A nanobody against a zinc ribbon domain-containing protein from Micromonospora

Target, a zinc ribbon domain-containing protein from an unclassified Micromonospora: MRRVPVNHPHWTLLGLVRCGYCGRTLLPEQAPGGPRAYACGPRCGRTWVDALTLEAMAVRTALAAIPALAIPTDRREAAALVAEMFRLVVVHDDQTDVVFVGYAN
Binder, a 119-residue nanobody, as it stands at the start: QVQLAETGGGLVQPGGARTLSCAASESIADSVILGWYRQAPGKPRELVAEILRSGTKRYGDSLKGRFTISRDNAANTVNLQMNNLAPEDTALYYCNALIRRGPIYFEYWGQGTQVTVSS

Computed backbone of the complex, before any changes:
């Protein structure tokens, strides 16, 4: 699996995703023609996290936390919303056990 | 409002030991990450230790196995055992916890407790 540039705009959770088992930051990864993923290093052994699914969960969680927020109309707005809302995303093995962490106050 | 209160700081001689305790005003049982950080004057705050909900423990690179983090969910505390203390361990030590509020978690910090290792 070939790693993609870390600053690519398609990665709305870049730098924010941590593994709930080993504590390391998951990095962007995408095989040619394959889905985007956040992946942990080889020592952890956890399965890859589908980027589109996780990024959609982040937006839904932000909207659930603050009902008055406007629904983002494109990826750039969604990335800005997520970056303003969350300091960290912790992902466990179960795809339903994802923890979104906001800033204090 | 979650409050975290550190205790156990003070003056200690080189080679000595100290246990810091952090009491939370709300349950830490569901906290996804609990941690200890420290900041010496003029330096950035640095990770000392953290414990994940899974039980995995991570430590700052400079500690060389001298520190141990633990959690006591029944007492609602997170503790830091520090051994073989040296003057470079002198710092303000902060407790940190990630605690759920509704659909998301928030990061909370204590006020800090000073540990001073005499030279």
């Amino acid at each position: 699996m070939r790693r993609v540039p870390v600053n690519h705009p398609h990665w709305t959770l870049l730098g924010l995703v941590r593994c709930g088992y080993c504590g390391r930051t998951l990095l962007p990864e995408q095989a040619p023609g394959g889905p985007r993923a956040y992946a942990c290093g080889p020592r952890c052994g956890r399965t890859w996290v589908d980027a589109l699914t996780l990024e959609a969960m982040a937006v839904r969680t932000a909207l659930a936390a603050i009902p008055a927020l406007a629904i983002p109309t494109d990826r750039r707005e969604a990335a800005a919303l997520v970056a303003e809302m969350f300091r960290l995303v912790v992902v466990h093995d179960d795809q339903t056990d994802v923890v979104f962490v906001g800033y204090a106050n | 409002q979650v409050q975290l209160a550190e205790t156990g700081g003070g003056l200690v001689q080189p080679g000595g030991a100290r246990t810091l305790s952090c009491a939370a005003s709300e349950s830490i049982a569901d906290s996804v990450i609990l941690g200890w950080y420290r900041q010496a004057p003029g330096k950035p705050r640095e990770l000392v230790a953290e414990i994940l909900r899974s039980g995995t423990k991570r430590y700052g690179d400079s500690l060389k196995g001298r520190f141990t983090i633990s959690r006591d969910n029944a007492a609602n505390t997170v503790n830091l055992q520090m051994n073989n203390l040296a003057p470079e361990d002198t710092a303000l030590y902060y407790c940190n916890a990630l605690i759920r509020r509704g659909p998301i978690y928030f990061e909370y910090w204590g006020q800090g407790t000073q540990v001073t290792v005499s030279s």

Binding effects described here are inferred by computation, as are the structures; nothing was observed in an experiment. Residues are numbered along each chain as shown.

The target site combines several surfaces. V90, V99, V101 and F100 offer hydrophobic strand surface, with H92 and D97 nearby. R18 and R87 are positively charged, G20 to G23 form a loop, and A64 and A65 lie on a helix.

In the starting model, binder V32 (CDR1) packs on target V90 and V99. In CDR2, E50 forms a salt bridge with R18, L52 packs on G20, and R53 hydrogen-bonds to H92 and pairs with D97. S54, T56 and R58 hydrogen-bond to the backbone of G20, Y21 and G23, though R58 also sits near the like-charged R18. In CDR3, L98 packs on V101, P103 on A65, I104 on A65, F86 and F100, Y105 on V99 and V101, and F106 on G102 and Y103, while E107 forms a salt bridge with R87.

1. Q: The parent sequence is the starting nanobody. What does R53->Q in CDR2 do?
A: Predicted affinity falls sharply. R53 hydrogen-bonds to target H92 and forms a salt bridge with D97; with Q53 the model no longer settles on a reliable placement. Glutamine is polar but uncharged, so losing the charge opposite D97 is a likely reason. The parent sequence is unchanged.

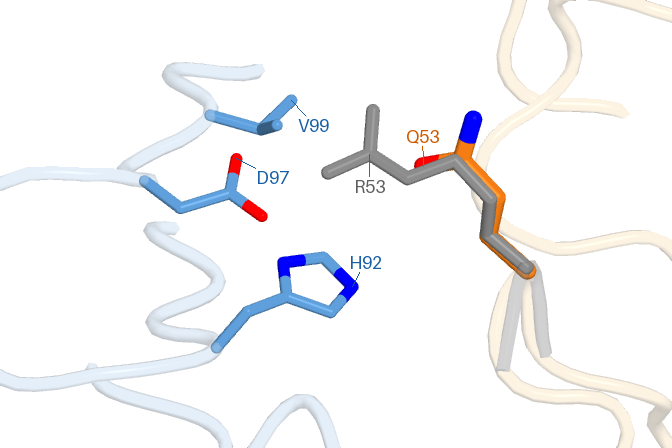
Close-up of R53->Q with target residues H92, D97 and V99; the old side chain is gray, the new one orange and the target blue. Throughout, dashed lines are the polar contacts of just the one model drawn; the discussion ignores those that don't recur across predictions.

2. Q: Two CDR2 mutations come together, E50->R and R58->K. How does the pair fare?
A: It is predicted to diminish binding severely. E50 pairs with target R18, while R58 sits near that same arginine and holds the backbone of G23. No dependable pose emerges for the double mutant. Placing a positive charge at 50, facing R18, probably hurts, but the two effects cannot be separated. The parent sequence stays as it was.

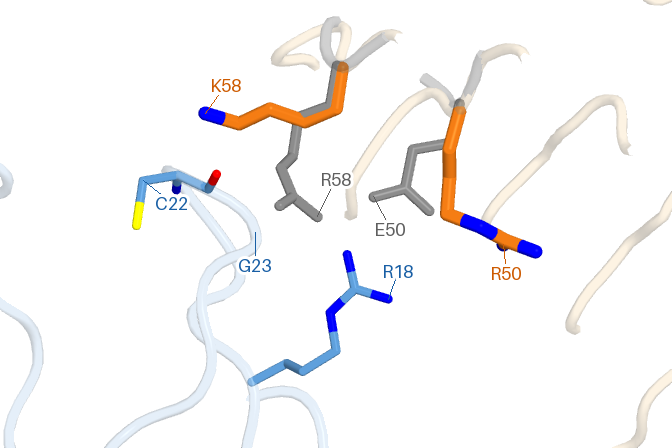
Close-up of E50->R and R58->K, laid onto the earlier design's pose, with target residues R18, C22 and G23.

3. Q: In CDR3, what follows from P103->I?
A: Predicted affinity increases. P103 packs on target A65; I103 packs on both A64 and A65. The larger aliphatic side chain plausibly covers more of this small, nonpolar helix surface. I103 joins the parent sequence.

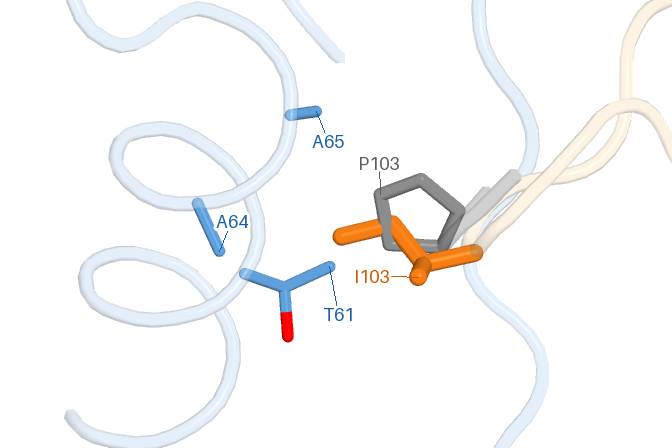
Close-up of P103->I with target residues T61, A64 and A65.

4. Q: V32->L in CDR1 is paired with F106->L in CDR3. What is the effect?
A: Predicted affinity decreases. L32 keeps the packing on target V90 and V99, and L106 touches A104 as well as G102. E107 gains a backbone hydrogen bond with G102, and Y108 packs on A104. Against that, S54 loses its bond to G20, T56 its packing on C22, and I104 its packing on F86. These mixed changes do not clearly explain the drop. Neither mutation is kept.

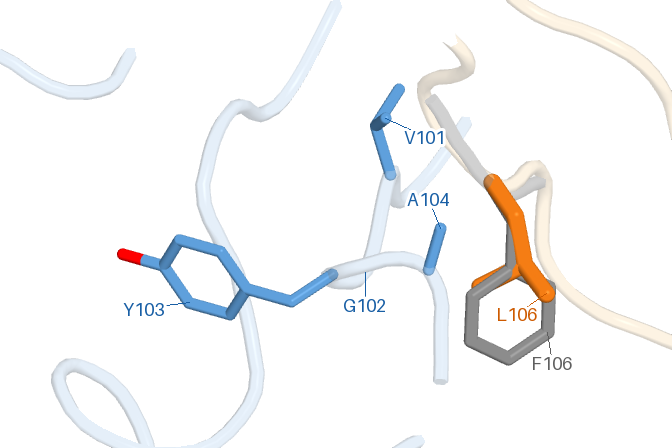
Close-up of F106->L with target residues V101, G102, Y103 and A104.

5. Q: What happens when neighboring CDR3 residues change together, I104->L and Y105->L?
A: The pair is predicted to diminish binding by a large margin. I104 packs on target A65, F86 and F100; Y105 packs on V99 and V101, and its backbone hydrogen-bonds with F100 and G102. The model finds no trustworthy pose for the variant. Loss of the aromatic ring at 105 may contribute, though the pair leaves this open. The parent sequence keeps I104 and Y105.

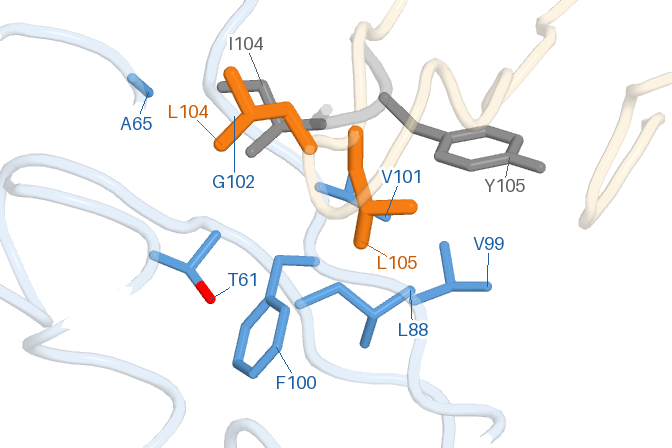
Close-up of I104->L and Y105->L, laid onto the earlier design's pose, with target residues T61, A65, L88, V99, F100, V101 and G102.

6. Q: In CDR2, L52->N and R53->W are made together. What is the result?
A: Predicted affinity drops steeply. In the parent sequence L52 packs on target G20 and G23, and R53 has only light contact with H92, D97 and V99. The binder shifts, leaving neither N52 nor W53 in lasting contact. V32 loses V90 and V99, and E50 loses R18, while I103 gains T61. Swapping a hydrophobic residue for a polar one at 52 may be part of the cause. Both mutations are dropped.

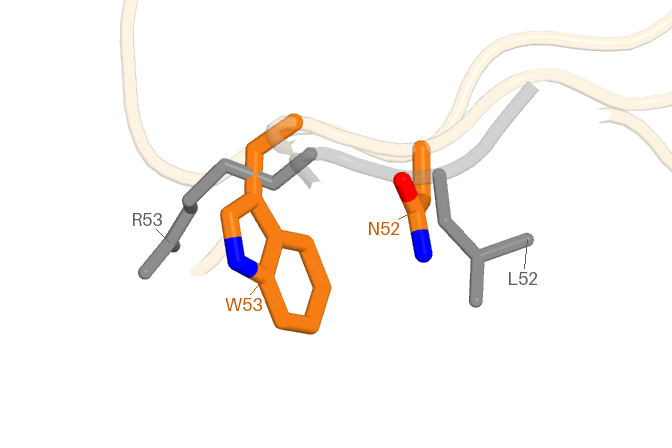
Close-up of L52->N and R53->W, with the old binder laid onto the new pose; no target residue is close enough to be drawn.

7. Q: How does V32->H in CDR1 perform on its own?
A: It is predicted to diminish binding. V32 packs on target V90 and V99, but H32 has no stable contact. The pose moves, costing E50 its salt bridge with R18, L52 its packing on G20 and S54 its hydrogen bond to G20; R58 gains packing on Y21. Histidine's polarity probably suits the two valines poorly. V32 stays.

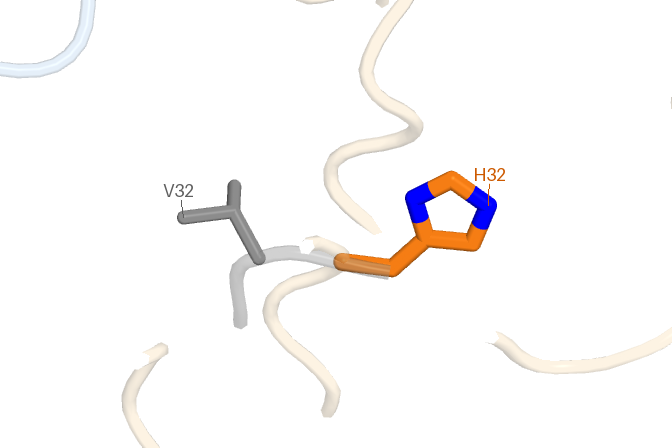
Close-up of V32->H, with the old binder laid onto the new pose; no target residue is close enough to be drawn.

8. Q: R58->N in CDR2 is joined by F106->V in CDR3. Where does affinity go?
A: Predicted affinity rises. R58 bonds to the backbone of target G23 but lies near R18; N58 bonds to the backbone of C22 instead. At 106, packing moves from G102 to A104. L52 now packs on C22 rather than G20, and T56 no longer packs on C22. Removing a like charge near R18 is a plausible benefit, although the pair was not split. N58 and V106 join I103 in the parent sequence.

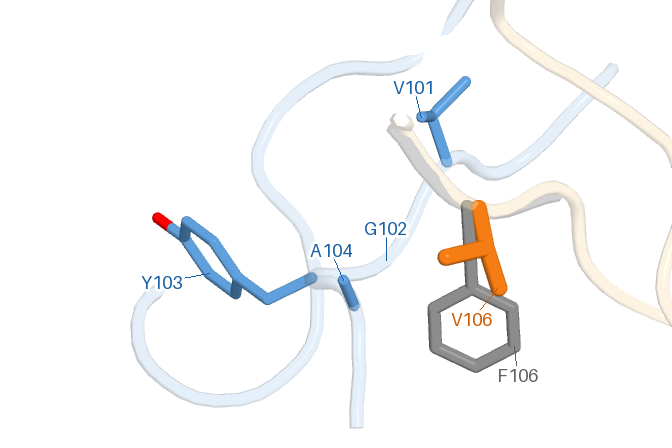
Close-up of F106->V with target residues V101, G102, Y103 and A104.

9. Q: What does A29->E in CDR1 change?
A: Predicted affinity is essentially unchanged. Neither A29 nor E29 has a steady contact with the target, which fits the flat result. The parent sequence keeps A29.

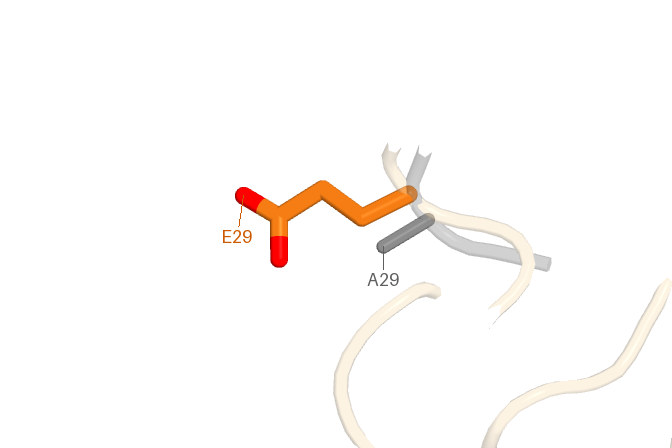
Close-up of A29->E; no target residue is close enough to be drawn.

10. Q: What is the effect of combining I33->R in CDR1 with L52->H in CDR2?
A: Predicted affinity falls a long way. I33 lies lightly against target R18, L88 and V90, and L52 packs on C22. The double mutant yields no reliable pose. A new positive charge near R18 is one likely problem, but L52->H could matter as much. Neither is carried forward.

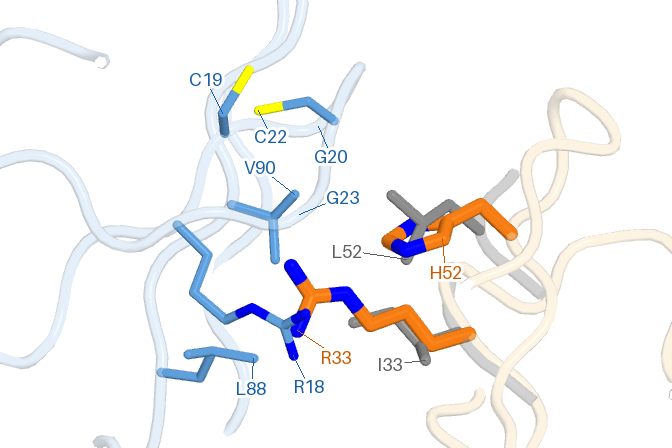
Close-up of I33->R and L52->H, laid onto the earlier design's pose, with target residues R18, C19, G20, C22, G23, L88 and V90.

11. Q: Now L52->H comes with a different CDR2 partner, T56->I. How does this step turn out?
A: The pair is predicted to diminish binding greatly. L52 packs on target C22, and T56 hydrogen-bonds to the backbone of Y21. Again the pose cannot be trusted. Isoleucine's side chain cannot make that hydrogen bond, which may add to the loss, but the shares of the two mutations remain unknown. L52 and T56 stay.

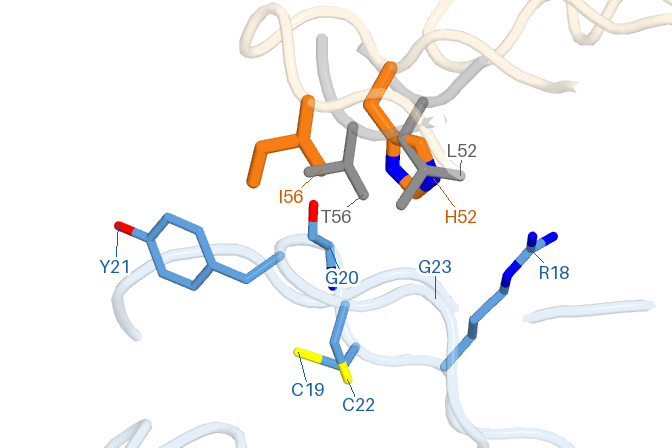
Close-up of L52->H and T56->I with target residues R18, C19, G20, Y21, C22 and G23.

12. Q: What do V32->W in CDR1 and V106->T in CDR3 do together?
A: Predicted affinity plunges. V32 packs on target V90 and V99; W32 reaches V99, H92 and D97 instead. R53 loses both its hydrogen bond to H92 and its salt bridge with D97, and S54 loses its bond to G20. T106 still packs on A104. The bulky tryptophan may be displacing R53 from its partners. The parent sequence is unchanged.

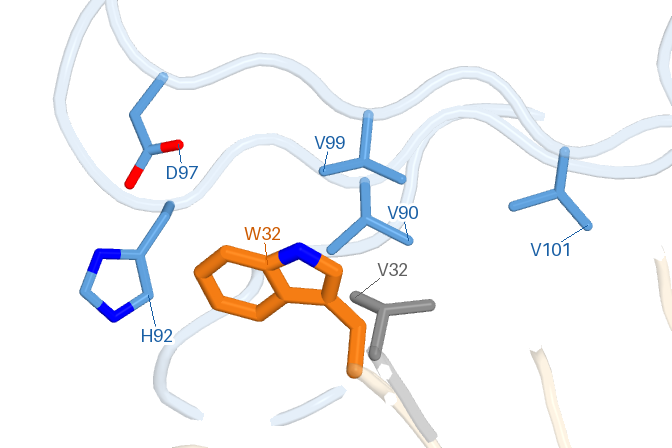
Close-up of V32->W with target residues V90, H92, D97, V99 and V101.

13. Q: S54->V in CDR2 is combined with L98->I in CDR3. What is the outcome?
A: The pair is predicted to boost binding. S54 hydrogen-bonds to the backbone of target G20 and packs on Y21; V54 gives up the bond but keeps the packing. I98 packs on V101 just as L98 does. A more hydrophobic residue beside Y21 may help, though the gain belongs to the pair. V54 and I98 enter the parent sequence.

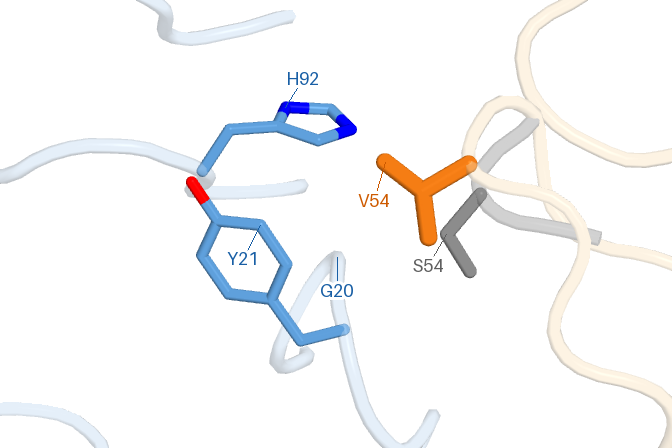
Close-up of S54->V with target residues G20, Y21 and H92.

14. Q: What comes of V32->L in CDR1 with V106->L in CDR3?
A: Predicted affinity stays about level. L32 packs on target V90 and V99, as V32 does. Packing at 106 moves from A104 to G102, and R53 no longer packs on H92. Similar size and hydrophobicity probably make these exchanges tolerable. The parent sequence is kept.

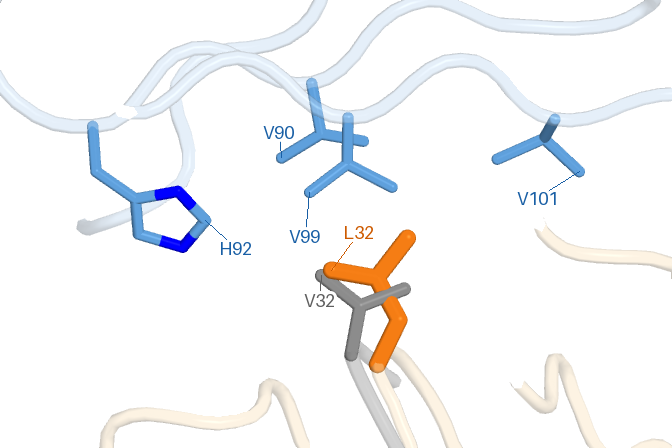
Close-up of V32->L with target residues V90, H92, V99 and V101.

15. Q: V32->L appears again, this time with R101->G in CDR3. Does affinity move?
A: Hardly at all, by prediction. L32 again holds target V90 and V99, and position 101 has no steady contact before or after. R53 loses its packing on H92, without a visible penalty. The parent sequence remains in place.

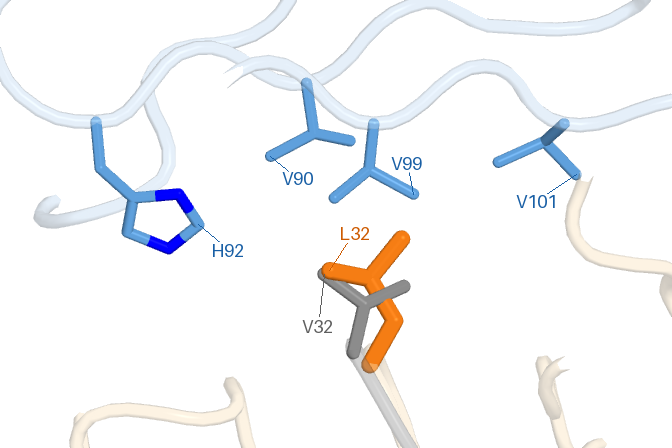
Close-up of V32->L with target residues V90, H92, V99 and V101.

16. Q: What if R100->K and V106->L are made together in CDR3?
A: Predicted affinity holds roughly steady. Neither R100 nor K100 touches the target steadily, and both carry a positive charge. L106 packs on target G102 rather than A104, while R53 loses its packing on H92. Neither mutation is adopted.

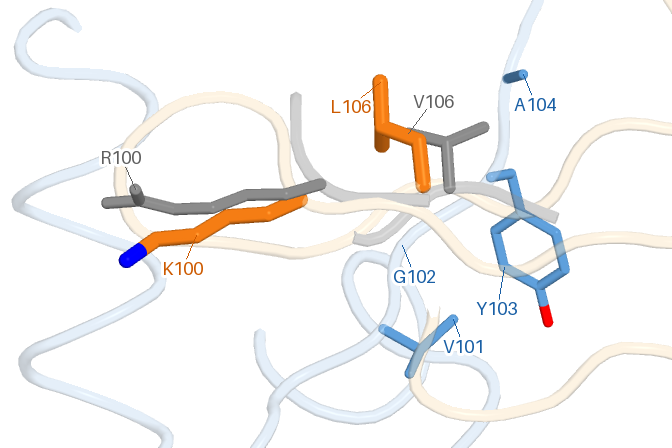
Close-up of R100->K and V106->L with target residues V101, G102, Y103 and A104.

17. Q: L52->P in CDR2 is paired with V106->I in CDR3. What happens?
A: Predicted affinity collapses. L52 packs on target C22, whereas P52 only grazes G20. I106 gains ground, packing on G102, Y103 and A104, yet V32 loses V90 and R53 loses its hydrogen bond and packing on H92. Lost hydrophobic contact at 52 is a likely contributor. The parent sequence stands.

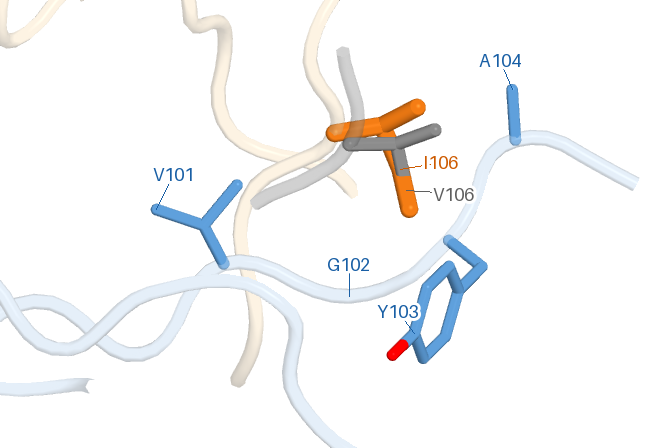
Close-up of V106->I with target residues V101, G102, Y103 and A104.

The best design overall is therefore the parent sequence from step 13, carrying P103->I, R58->N, F106->V, S54->V and L98->I: QVQLAETGGGLVQPGGARTLSCAASESIADSVILGWYRQAPGKPRELVAEILRVGTKNYGDSLKGRFTISRDNAANTVNLQMNNLAPEDTALYYCNAIIRRGIIYVEYWGQGTQVTVSS
Its predicted affinity is far higher than the starting nanobody's, and its modelled pose is confident.

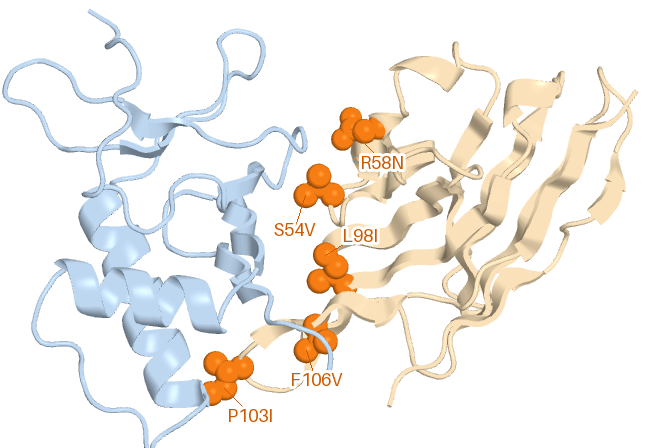
The whole final complex, with the target pale blue, the binder pale orange and the side chains that differ from the start as orange spheres.

What does this target want from a binder? The predictions favor a compact hydrophobic residue at 32 against target V90 and V99: valine or leucine, not histidine, and probably not tryptophan. They favor arginine at 53, facing H92 and D97; even neutral glutamine is costly. Leucine at 52 looks important, since every step replacing it fares far worse, though always alongside another mutation.

Acidic E50 suits R18, and reversing its charge is best avoided. Asparagine at 58 and valine at 54 each arrive in an improving pair, so their own shares are uncertain. T56, I104 and Y105 are best kept, with the same caution. E107 pairs with R87 but is never varied.

Isoleucine at 103 has the clearest support: alone, it improves on proline against A64 and A65. Isoleucine at 98 suits V101, as leucine does. Position 106 accepts valine or leucine in the later background, but a good contact there does not make up for losses elsewhere. Positions 29, 100 and 101 make no steady contact, and the changes tried there promise little.